# Tuning an antibody against a phage DNA packaging protein

The target is a phage DNA packaging protein: MSMAVTGLITLEEAKAYLRIDGNEEDDLIARLIASSERLCLDTLRKEEPEETAAFKMAVLFSVAYLYEHREDADYHNLLLTLRSLLFGERKEAF

The starting antibody Fv, with its heavy chain (HC) and light chain (LC) each numbered sequentially: VH: EVQLQQSGAELVKPGASVKLSCKASGYTFTYYEMHWVKQRPGRGLEWIGRIDPELGNIKYNLKFKSKATLTVDKPSSTAYMQLSSLTSEDSAVYYCARGDYNPEISFDYWGQGTTLTVSS VL: QAVVTQESALTTSPGETVTLTCRSSTGAITVYHFVNWVQEKPRHLFTGLIGGTSNRLPGVPARFSGSLIGNKAALTITGAQTEDEAIYFCALLISTTHVFGGGTKLTVL

The two are predicted to dock like this:
């Protein structure tokens, strides 16, 4: 069963990034991947992901943030941070 | 208390345009998205689209992309939906509904609905 | 076009447990679909109940719970009350589009 919106960030990649080696939180991490990919795609105003390092790192940043702050996450500031990460990378590519 | 106050009923002729409003209160307007939903008897609910007041991002249901235009006015905490080239198929009750920036949570608070009647 | 299907009507009694289901034509409903449940009472009174498939929204009575059961999403009312008589809609995010089910009319006798 697919656990990700785009498939660009796998459950295993997210677990490696978070340094988690058990399976007890797989459903939680899958939800965080899906939420983070949605936030990043909405920030980019795109329906499909760009397979860029910036996109993948923004998603992983969001997953890690939400994993650590799930009950007290500041989604407004997260969104603004993701905007900075995603558009800052694009400006630097010029 | 979160409240979404929608504009009053509209009776319009085919071919006209109408702009419906949704005034939000009781929360920080730019911290949430606004969705629009259409309800016709026997046809259930149809999602029209959503707008993000903070970033200005808009997503439309493809079915409504050429029919609806979503905007916001941040100073008045008001969301708008304009419907163009009206036909009898646009006669419905239209709702605004709030969504969280957490994408898992949509449609938490609803307006009272605006009835639109398109009659020749 | 994705179609989301719900029971058209269900009848229960006060104190009973009732479960409403939500099925997608595109396949199994997963945590990725971000299922929301909404209640419509007479005179177009809409209230959000559940978001994120299972998260009860603020102010919603504890008798309402959401879950995934098999390939479907479910709304369970444990100990139904007469004021729970209403129409219940599920909404799924499929790709970039929210799709509502046809709604279940719950009668509490």
């Amino acid at each position: 069963m697919s656990m990700a919106v785009t498939g660009l960030i796998t459950l295993e990649e997210a677990k490696a990034y978070l340094r988690i080696d058990g399976n007890e939180e797989d459903d939680l991490i899958a939800r965080l991947i899906a939420s983070s990919e949605r936030l990043c795609l909405d920030t980019l105003r795109k329906e499909e992901p760009e397979e860029t390092a910036a996109f993948k790192m923004a998603v992983l940043f969001s997953v890690a943030y939400l994993y650590e702050h799930r009950e007290d996450a500041d989604y407004h500031n997260l969104l603004l941070t993701l905007r900075s990460l995603l558009f800052g990378e694009r400006k630097e590519a010029f | 208390e979160v409240q979404l106050q929608q504009s009053g009923a509209e009776l319009v002729k085919p071919g006209a345009s109408v702009k419906l409003s949704c005034k939000a209160s009781g929360y920080t307007f730019t911290y949430y998205e606004m969705h629009w939903v259409k309800q016709r008897p026997g046809r259930g609910l149809e999602w029209i689209g959503r707008i993000d007041p903070e970033l200005g991002n808009i997503k439309y249901n493809l079915k409504f992309k050429s029919k609806a235009t979503l905007t916001v006015d941040k100073p008045s905490s008001t969301a708008y939906m304009q419907l163009s080239s009206l036909t009898s198929e646009d006669s419905a009750v239209y709702y605004c509904a709030r969504g969280d920036y957490n994408p898992e949570i949509s449609f938490d608070y609803w307006g009272q609905g605006t009835t639109l009647t398109v009659s020749s | 076009q994705a179609v989301v299907t719900q029971e058209s009507a269900l009848t229960t009694s006060p104190g009973e447990t009732v479960t409403l289901t939500c099925r997608s034509s595109t396949g199994a409903i997963t945590v990725y679909h971000f299922v929301n449940w909404v209640q419509e009472k007479p005179r177009h009174l809409f209230t959000g109940l559940i978001g994120g498939t299972s998260n009860r929204l603020p102010g919603v009575p504890a008798r309402f719970s959401g879950s995934l059961i098999g390939n479907k999403a479910a709304l369970t009312i444990t100990g139904a009350q007469t004021e729970d008589e209403a129409i219940y809609f599920c909404a799924l995010l499929i790709s970039t589009t929210h799709v509502f089910g046809g709604g279940t009319k719950l009668t509490v006798l």

Every structure and outcome here reflects a computed view of the interface, not a lab measurement.

## 1. HC N57V and HC N102I

In complex with the target, the mutant with HC N57V and HC N102I is predicted to lose a great deal of affinity. In the starting design, our first baseline, HC N57 hydrogen-bonds to target R45 and the backbone of target D42, while HC N102 rests against target Y75. Valine's side chain cannot form those bonds, which may matter, but the mutant has no reliable docking arrangement and either mutation could be responsible.

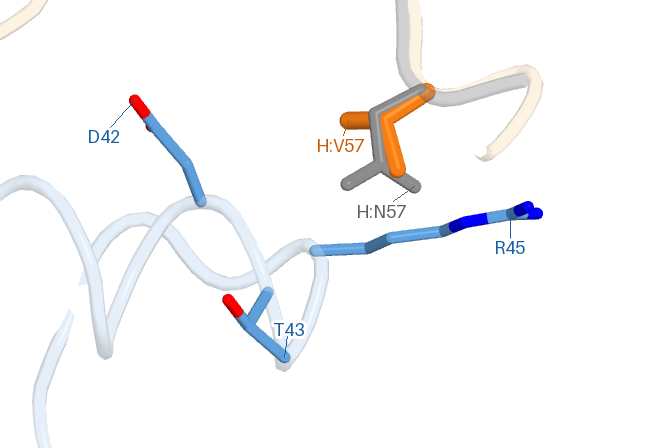
HC N57V overlaid on the baseline pose, with the old side chain in gray, the new one in orange and target D42, T43 and R45 in blue. Dashes in these pictures mark polar contacts in a single prediction; some don't hold up in repeat predictions, and the text doesn't count them.

## 2. LC G52K

Predicted binding with LC G52K worsens sharply. The glycine only grazes target R31, and with lysine there the antibody cannot be placed with confidence. A long, positive side chain beside an arginine plausibly brings both crowding and repulsion.

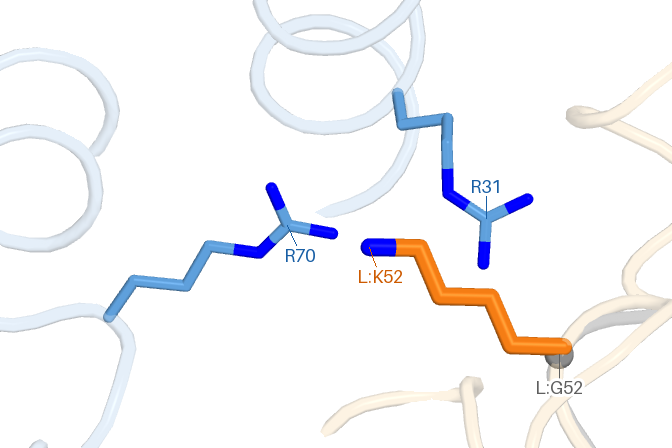
LC G52K overlaid on the baseline pose, with target R31 and R70.

## 3. LC F34Y

Think of LC F34Y as a major downgrade to predicted binding. The phenylalanine lies against target A34 and S35, while the tyrosine mutant has no dependable pose. Tyrosine adds only a hydroxyl, so this spot may lack the room or the hydrogen-bond partner that the group needs.

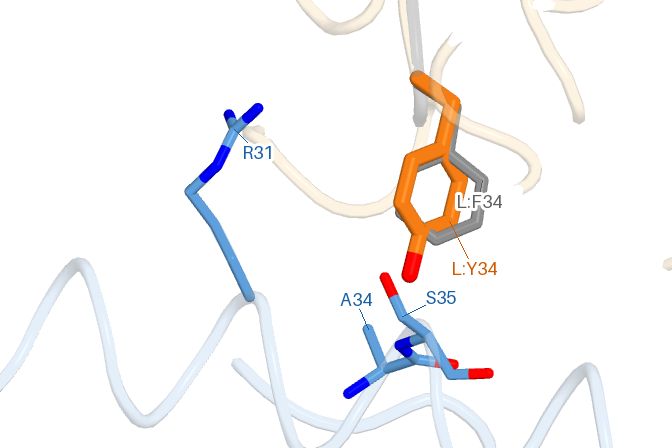
LC F34Y overlaid on the baseline pose, with target R31, A34 and S35.

## 4. LC F34L

Let's talk about LC F34L. It helps predicted binding greatly and joins the baseline. Leucine keeps the contacts with target A34 and S35 and adds R31 on the same helix. Elsewhere, HC Y101 picks up target Y75, LC V31 reaches target D27, and LC Y32 meets target I33. Trading a rigid ring for a smaller, branched side chain may let the surrounding loops settle closer.

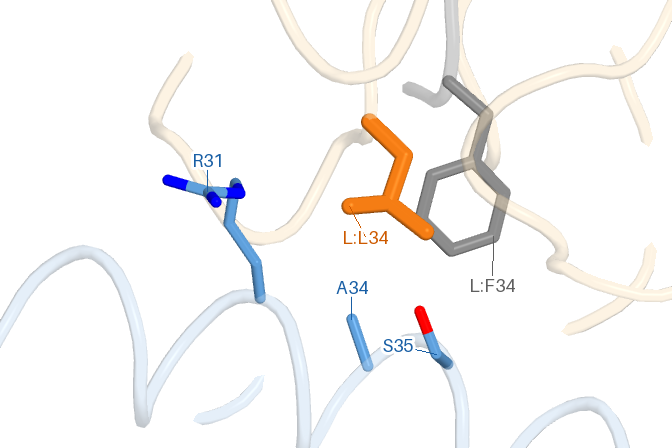
LC F34L beside target R31, A34 and S35.

## 5. HC E33M and LC L93F

For the binder carrying HC E33M and LC L93F, modelled association is strongly disfavored relative to the baseline. Both original residues engage target R38, HC E33 through a salt bridge and LC L93 through packing. The mutant yields no trustworthy complex. Losing the negative charge or crowding the arginine with a ring could each explain that.

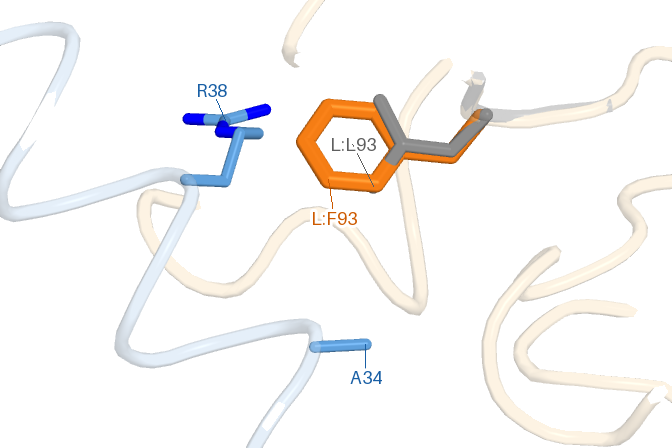
LC L93F overlaid on the baseline pose, with target A34 and R38.

## 6. LC S95V

Following LC S95V, predicted affinity increases over the baseline, and the mutation is carried forward. Serine makes only glancing contact with target R38 and L41, whereas valine settles against V5 in the target's N-terminal loop. Pairing two small hydrophobic side chains probably buries more nonpolar surface.

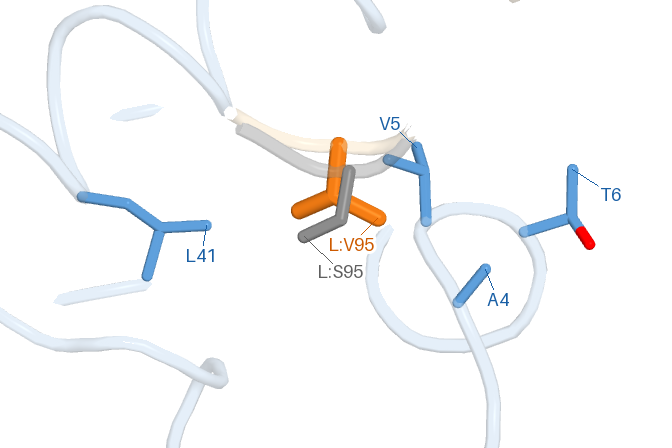
LC S95V with target A4, V5, T6 and L41.

## 7. HC L55N and HC K59L

Together, HC L55N and HC K59L are predicted to be a strongly affinity-reducing change. In the baseline, HC L55 leans on target L79 and HC K59 forms a salt bridge with target E47. The mutations make a hydrophobic residue polar and strip the charge from an ion pair. Either could be costly, and there is no convincing pose to tell them apart.

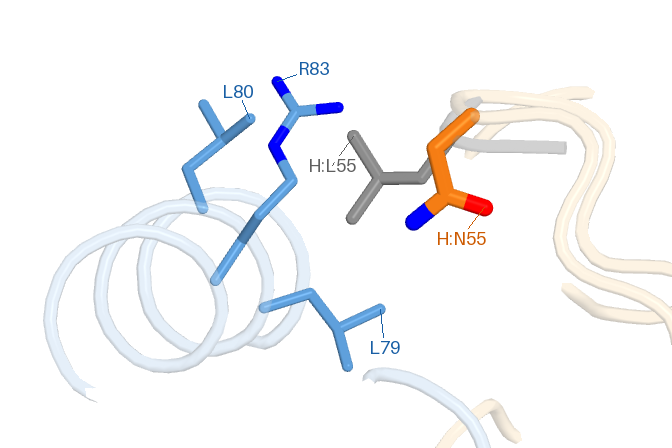
HC L55N overlaid on the baseline pose, with target L79, L80 and R83.

## 8. LC L34M

Computed binding with LC L34M worsens substantially. Leucine touches target R31, A34 and S35, but methionine keeps only A34. LC V31 gains contact with target R31, yet HC E104 stops packing against that arginine and LC Y32 loses target I33. Hydrophobicity alone seems insufficient here, with leucine's branched shape fitting better than a flexible chain or a ring.

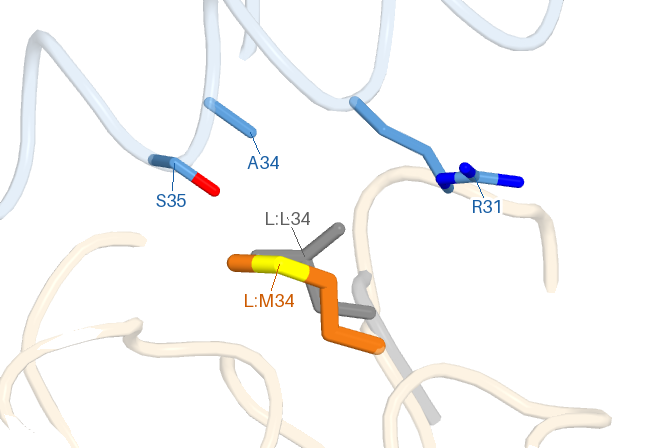
LC L34M beside target R31, A34 and S35.

## 9. LC L93I

Think of LC L93I as a steep downgrade to modelled binding. Leucine sits against target R38, which isoleucine only brushes. LC Y32 also loses target I33 and A34, and HC G56 loses its backbone hydrogen bond to target R45, though LC V31 gains target A30. Moving the branch closer to the backbone may shift the fit well beyond this residue.

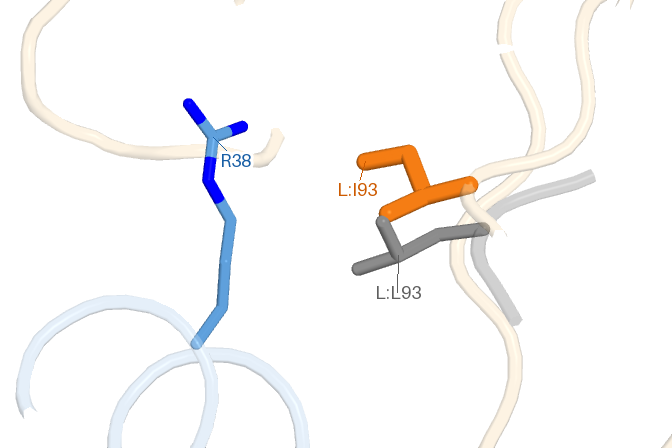
LC L93I beside target R38.

## 10. LC Y32N and LC L93A

Let's talk about LC Y32N with LC L93A. The pair badly hurts predicted binding and leaves the docking uncertain. LC Y32 covers target V5, T6, A30, I33 and A34 in the baseline, and LC L93 supports target R38. Both replacements are much smaller and probably give up packing, though their separate costs are unknown.

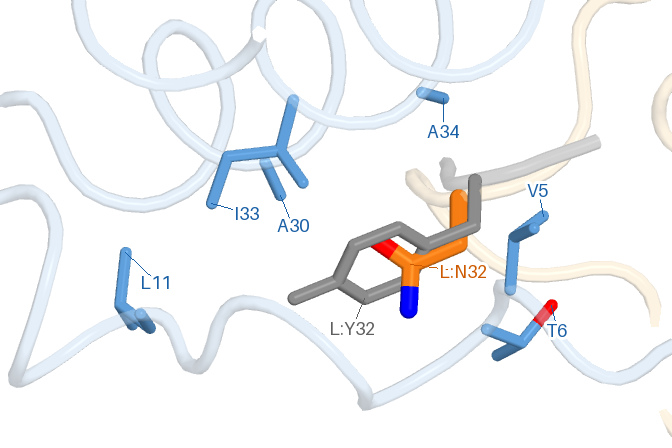
LC Y32N with target V5, T6, L11, A30, I33 and A34.

## 11. HC Y101N and LC G52E

With HC Y101N and LC G52E, predicted association is heavily disfavored against the baseline, and no reliable complex emerges. HC Y101 normally lies against target Y75 and L79, a surface asparagine would struggle to cover. Glutamate at LC 52 might seem a match for nearby target R31, but any benefit fails to carry the pair. That position may simply have little room for a side chain.

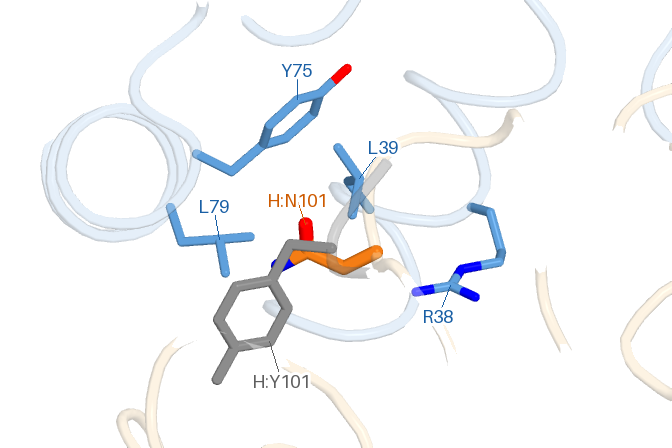
HC Y101N overlaid on the baseline pose, with target R38, L39, Y75 and L79.

## 12. LC A28P and LC H98Y

After LC A28P and LC H98Y, computed affinity increases, and both enter the baseline. Histidine at LC 98 only skims target R38, while the longer tyrosine hydrogen-bonds to it. LC 28 has no consistent target contact before or after. Target A4 gains packing from LC H33 and a backbone-to-backbone hydrogen bond with LC V95, while HC G56 loses its bond to target R45. The tyrosine's reach, a loop stiffened by proline, or both could account for the gain.

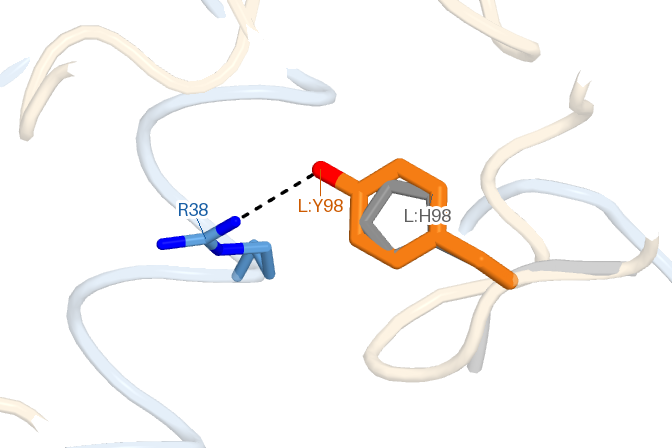
LC H98Y beside target R38.

## 13. HC N57G and LC L93R

The combination of HC N57G and LC L93R is strongly affinity-reducing in the prediction. Glycine gives up the hydrogen bond to target R45. The new arginine still contacts target R38 and forms a salt bridge with target D42, but it puts two positive charges side by side. Target R38 also loses its salt bridge with HC E33 and its packing with HC R50. These costs apparently outweigh the gains, which include HC Y31 and HC Y101 reaching target H76, but neither mutation can be singled out.

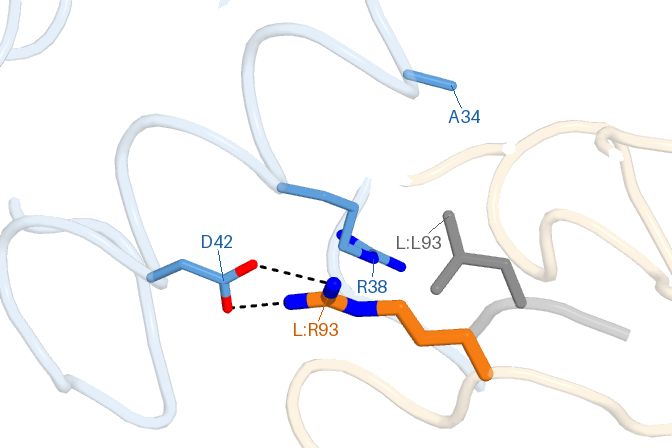
LC L93R with target A34, R38 and D42.

## 14. LC T26N

Predicted binding with LC T26N holds about level, so the baseline keeps threonine. Both residues rest against target S2, suggesting that this spot accepts either small polar side chain.

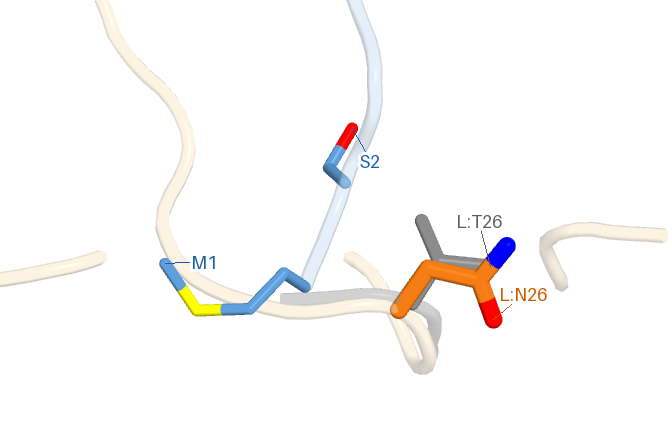
LC T26N beside target M1 and S2.

## 15. HC E33Q and LC Y32K

Think of HC E33Q plus LC Y32K as a large downgrade to expected binding. Glutamine removes a like-charge pairing with target D42, but also the salt bridge to target R38. Lysine trades the tyrosine's packing against target V5, A30, I33 and A34 for faint contacts with T6, G7, A34 and E37. Either loss could be decisive, and a new hydrogen bond from HC N102 to target Y75 does not make up the difference.

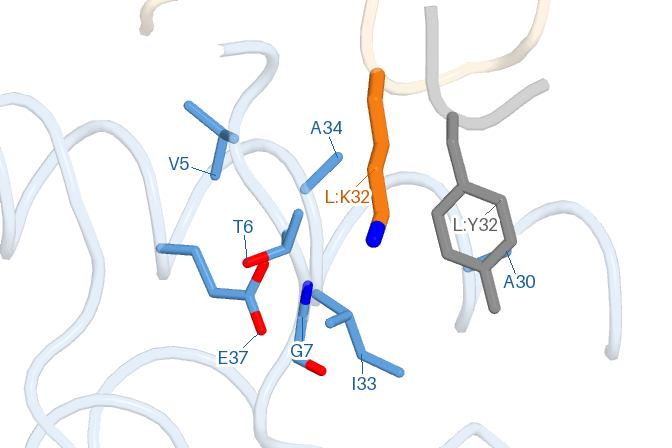
LC Y32K with target V5, T6, G7, A30, I33, A34 and E37.

## 16. LC V31T

Let's talk about LC V31T. It hurts predicted binding considerably. Valine touches target D27 and R31, while threonine keeps only D27, and the backbone bond between LC V95 and target A4 disappears. The two side chains have nearly the same shape, so swapping a methyl for a hydroxyl is the likely problem.

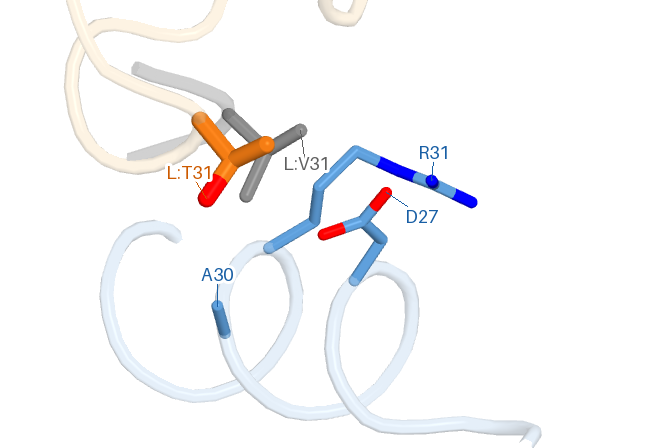
LC V31T beside target D27, A30 and R31.

## 17. LC Y32F

For the binder carrying LC Y32F, computed association is far less favorable than for the baseline. Phenylalanine retains target V5, A30, I33 and A34 and even adds M3 and A4, so local contacts do not explain the result. The cost may lie elsewhere: target A4 loses its packing with LC H33 and its backbone bond with LC V95, and HC N57 loses its hydrogen bond to target R45.

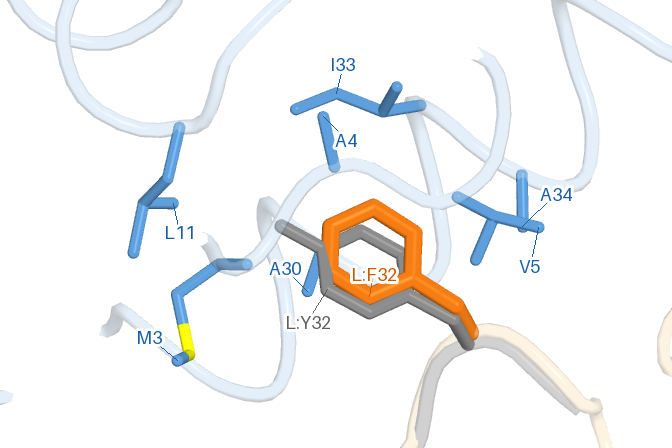
LC Y32F with target M3, A4, V5, L11, A30, I33 and A34.

## 18. LC Y32I

Following LC Y32I, predicted affinity falls far below the baseline. Isoleucine keeps target V5, A30 and A34 but misses I33. Packing also disappears between HC E104 and target R31, LC H33 and target A4, and LC L34 and target A34, despite new HC contacts with target H76 and R83. Taken with the other mutants here, this suggests that both tyrosine's ring and its hydroxyl help seat the loop.

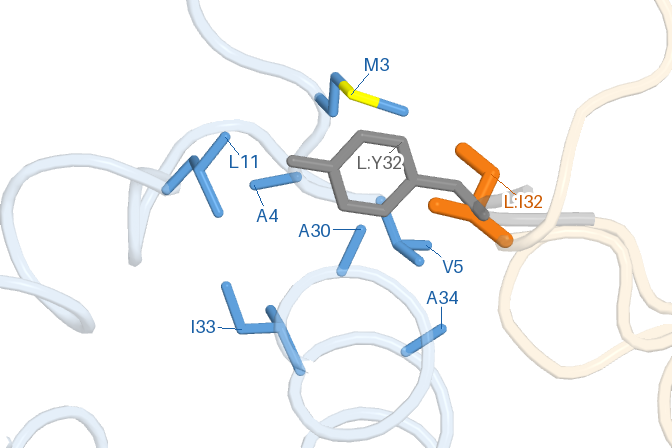
LC Y32I with target M3, A4, V5, L11, A30, I33 and A34.

## The final design

The best design carries LC A28P, F34L, S95V and H98Y with an unchanged HC, and it is predicted to bind far better than the start.

Its sequence: VH: EVQLQQSGAELVKPGASVKLSCKASGYTFTYYEMHWVKQRPGRGLEWIGRIDPELGNIKYNLKFKSKATLTVDKPSSTAYMQLSSLTSEDSAVYYCARGDYNPEISFDYWGQGTTLTVSS VL: QAVVTQESALTTSPGETVTLTCRSSTGPITVYHLVNWVQEKPRHLFTGLIGGTSNRLPGVPARFSGSLIGNKAALTITGAQTEDEAIYFCALLIVTTYVFGGGTKLTVL

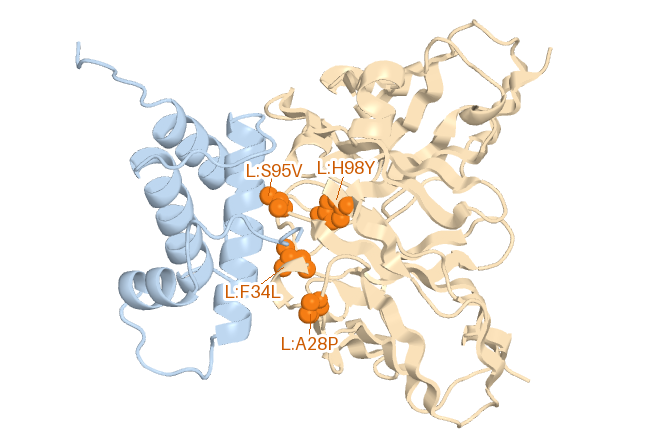
The final complex, with the target in pale blue, the binder in pale orange and the side chains that differ from the start as orange spheres.

## What this target wants

Along the target helix from D27 to S35 and the nearby N-terminal loop, the predictions favor closely fitted, mostly nonpolar side chains: valine at LC 31, tyrosine at LC 32, leucine at LC 34 and valine at LC 95. Around target R38, they favor leucine at LC 93 for packing. An acid at HC 33 and a hydrogen-bonding tyrosine at LC 98 also appear to suit that arginine, though the evidence comes from paired mutations.

With the same caveat, the predictions favor keeping hydrophobic HC L55 and HC Y101 against target L79, a hydrogen-bonding residue at HC 57 for target R45, and a positive charge at HC 59 for target E47.

They argue against placing positive charges beside target R31 or R38, and for leaving glycine at LC 52. They also warn against assuming that a similar side chain is safe: LC V31T, Y32F, L34M and L93I all look conservative, yet each sharply lowers predicted binding.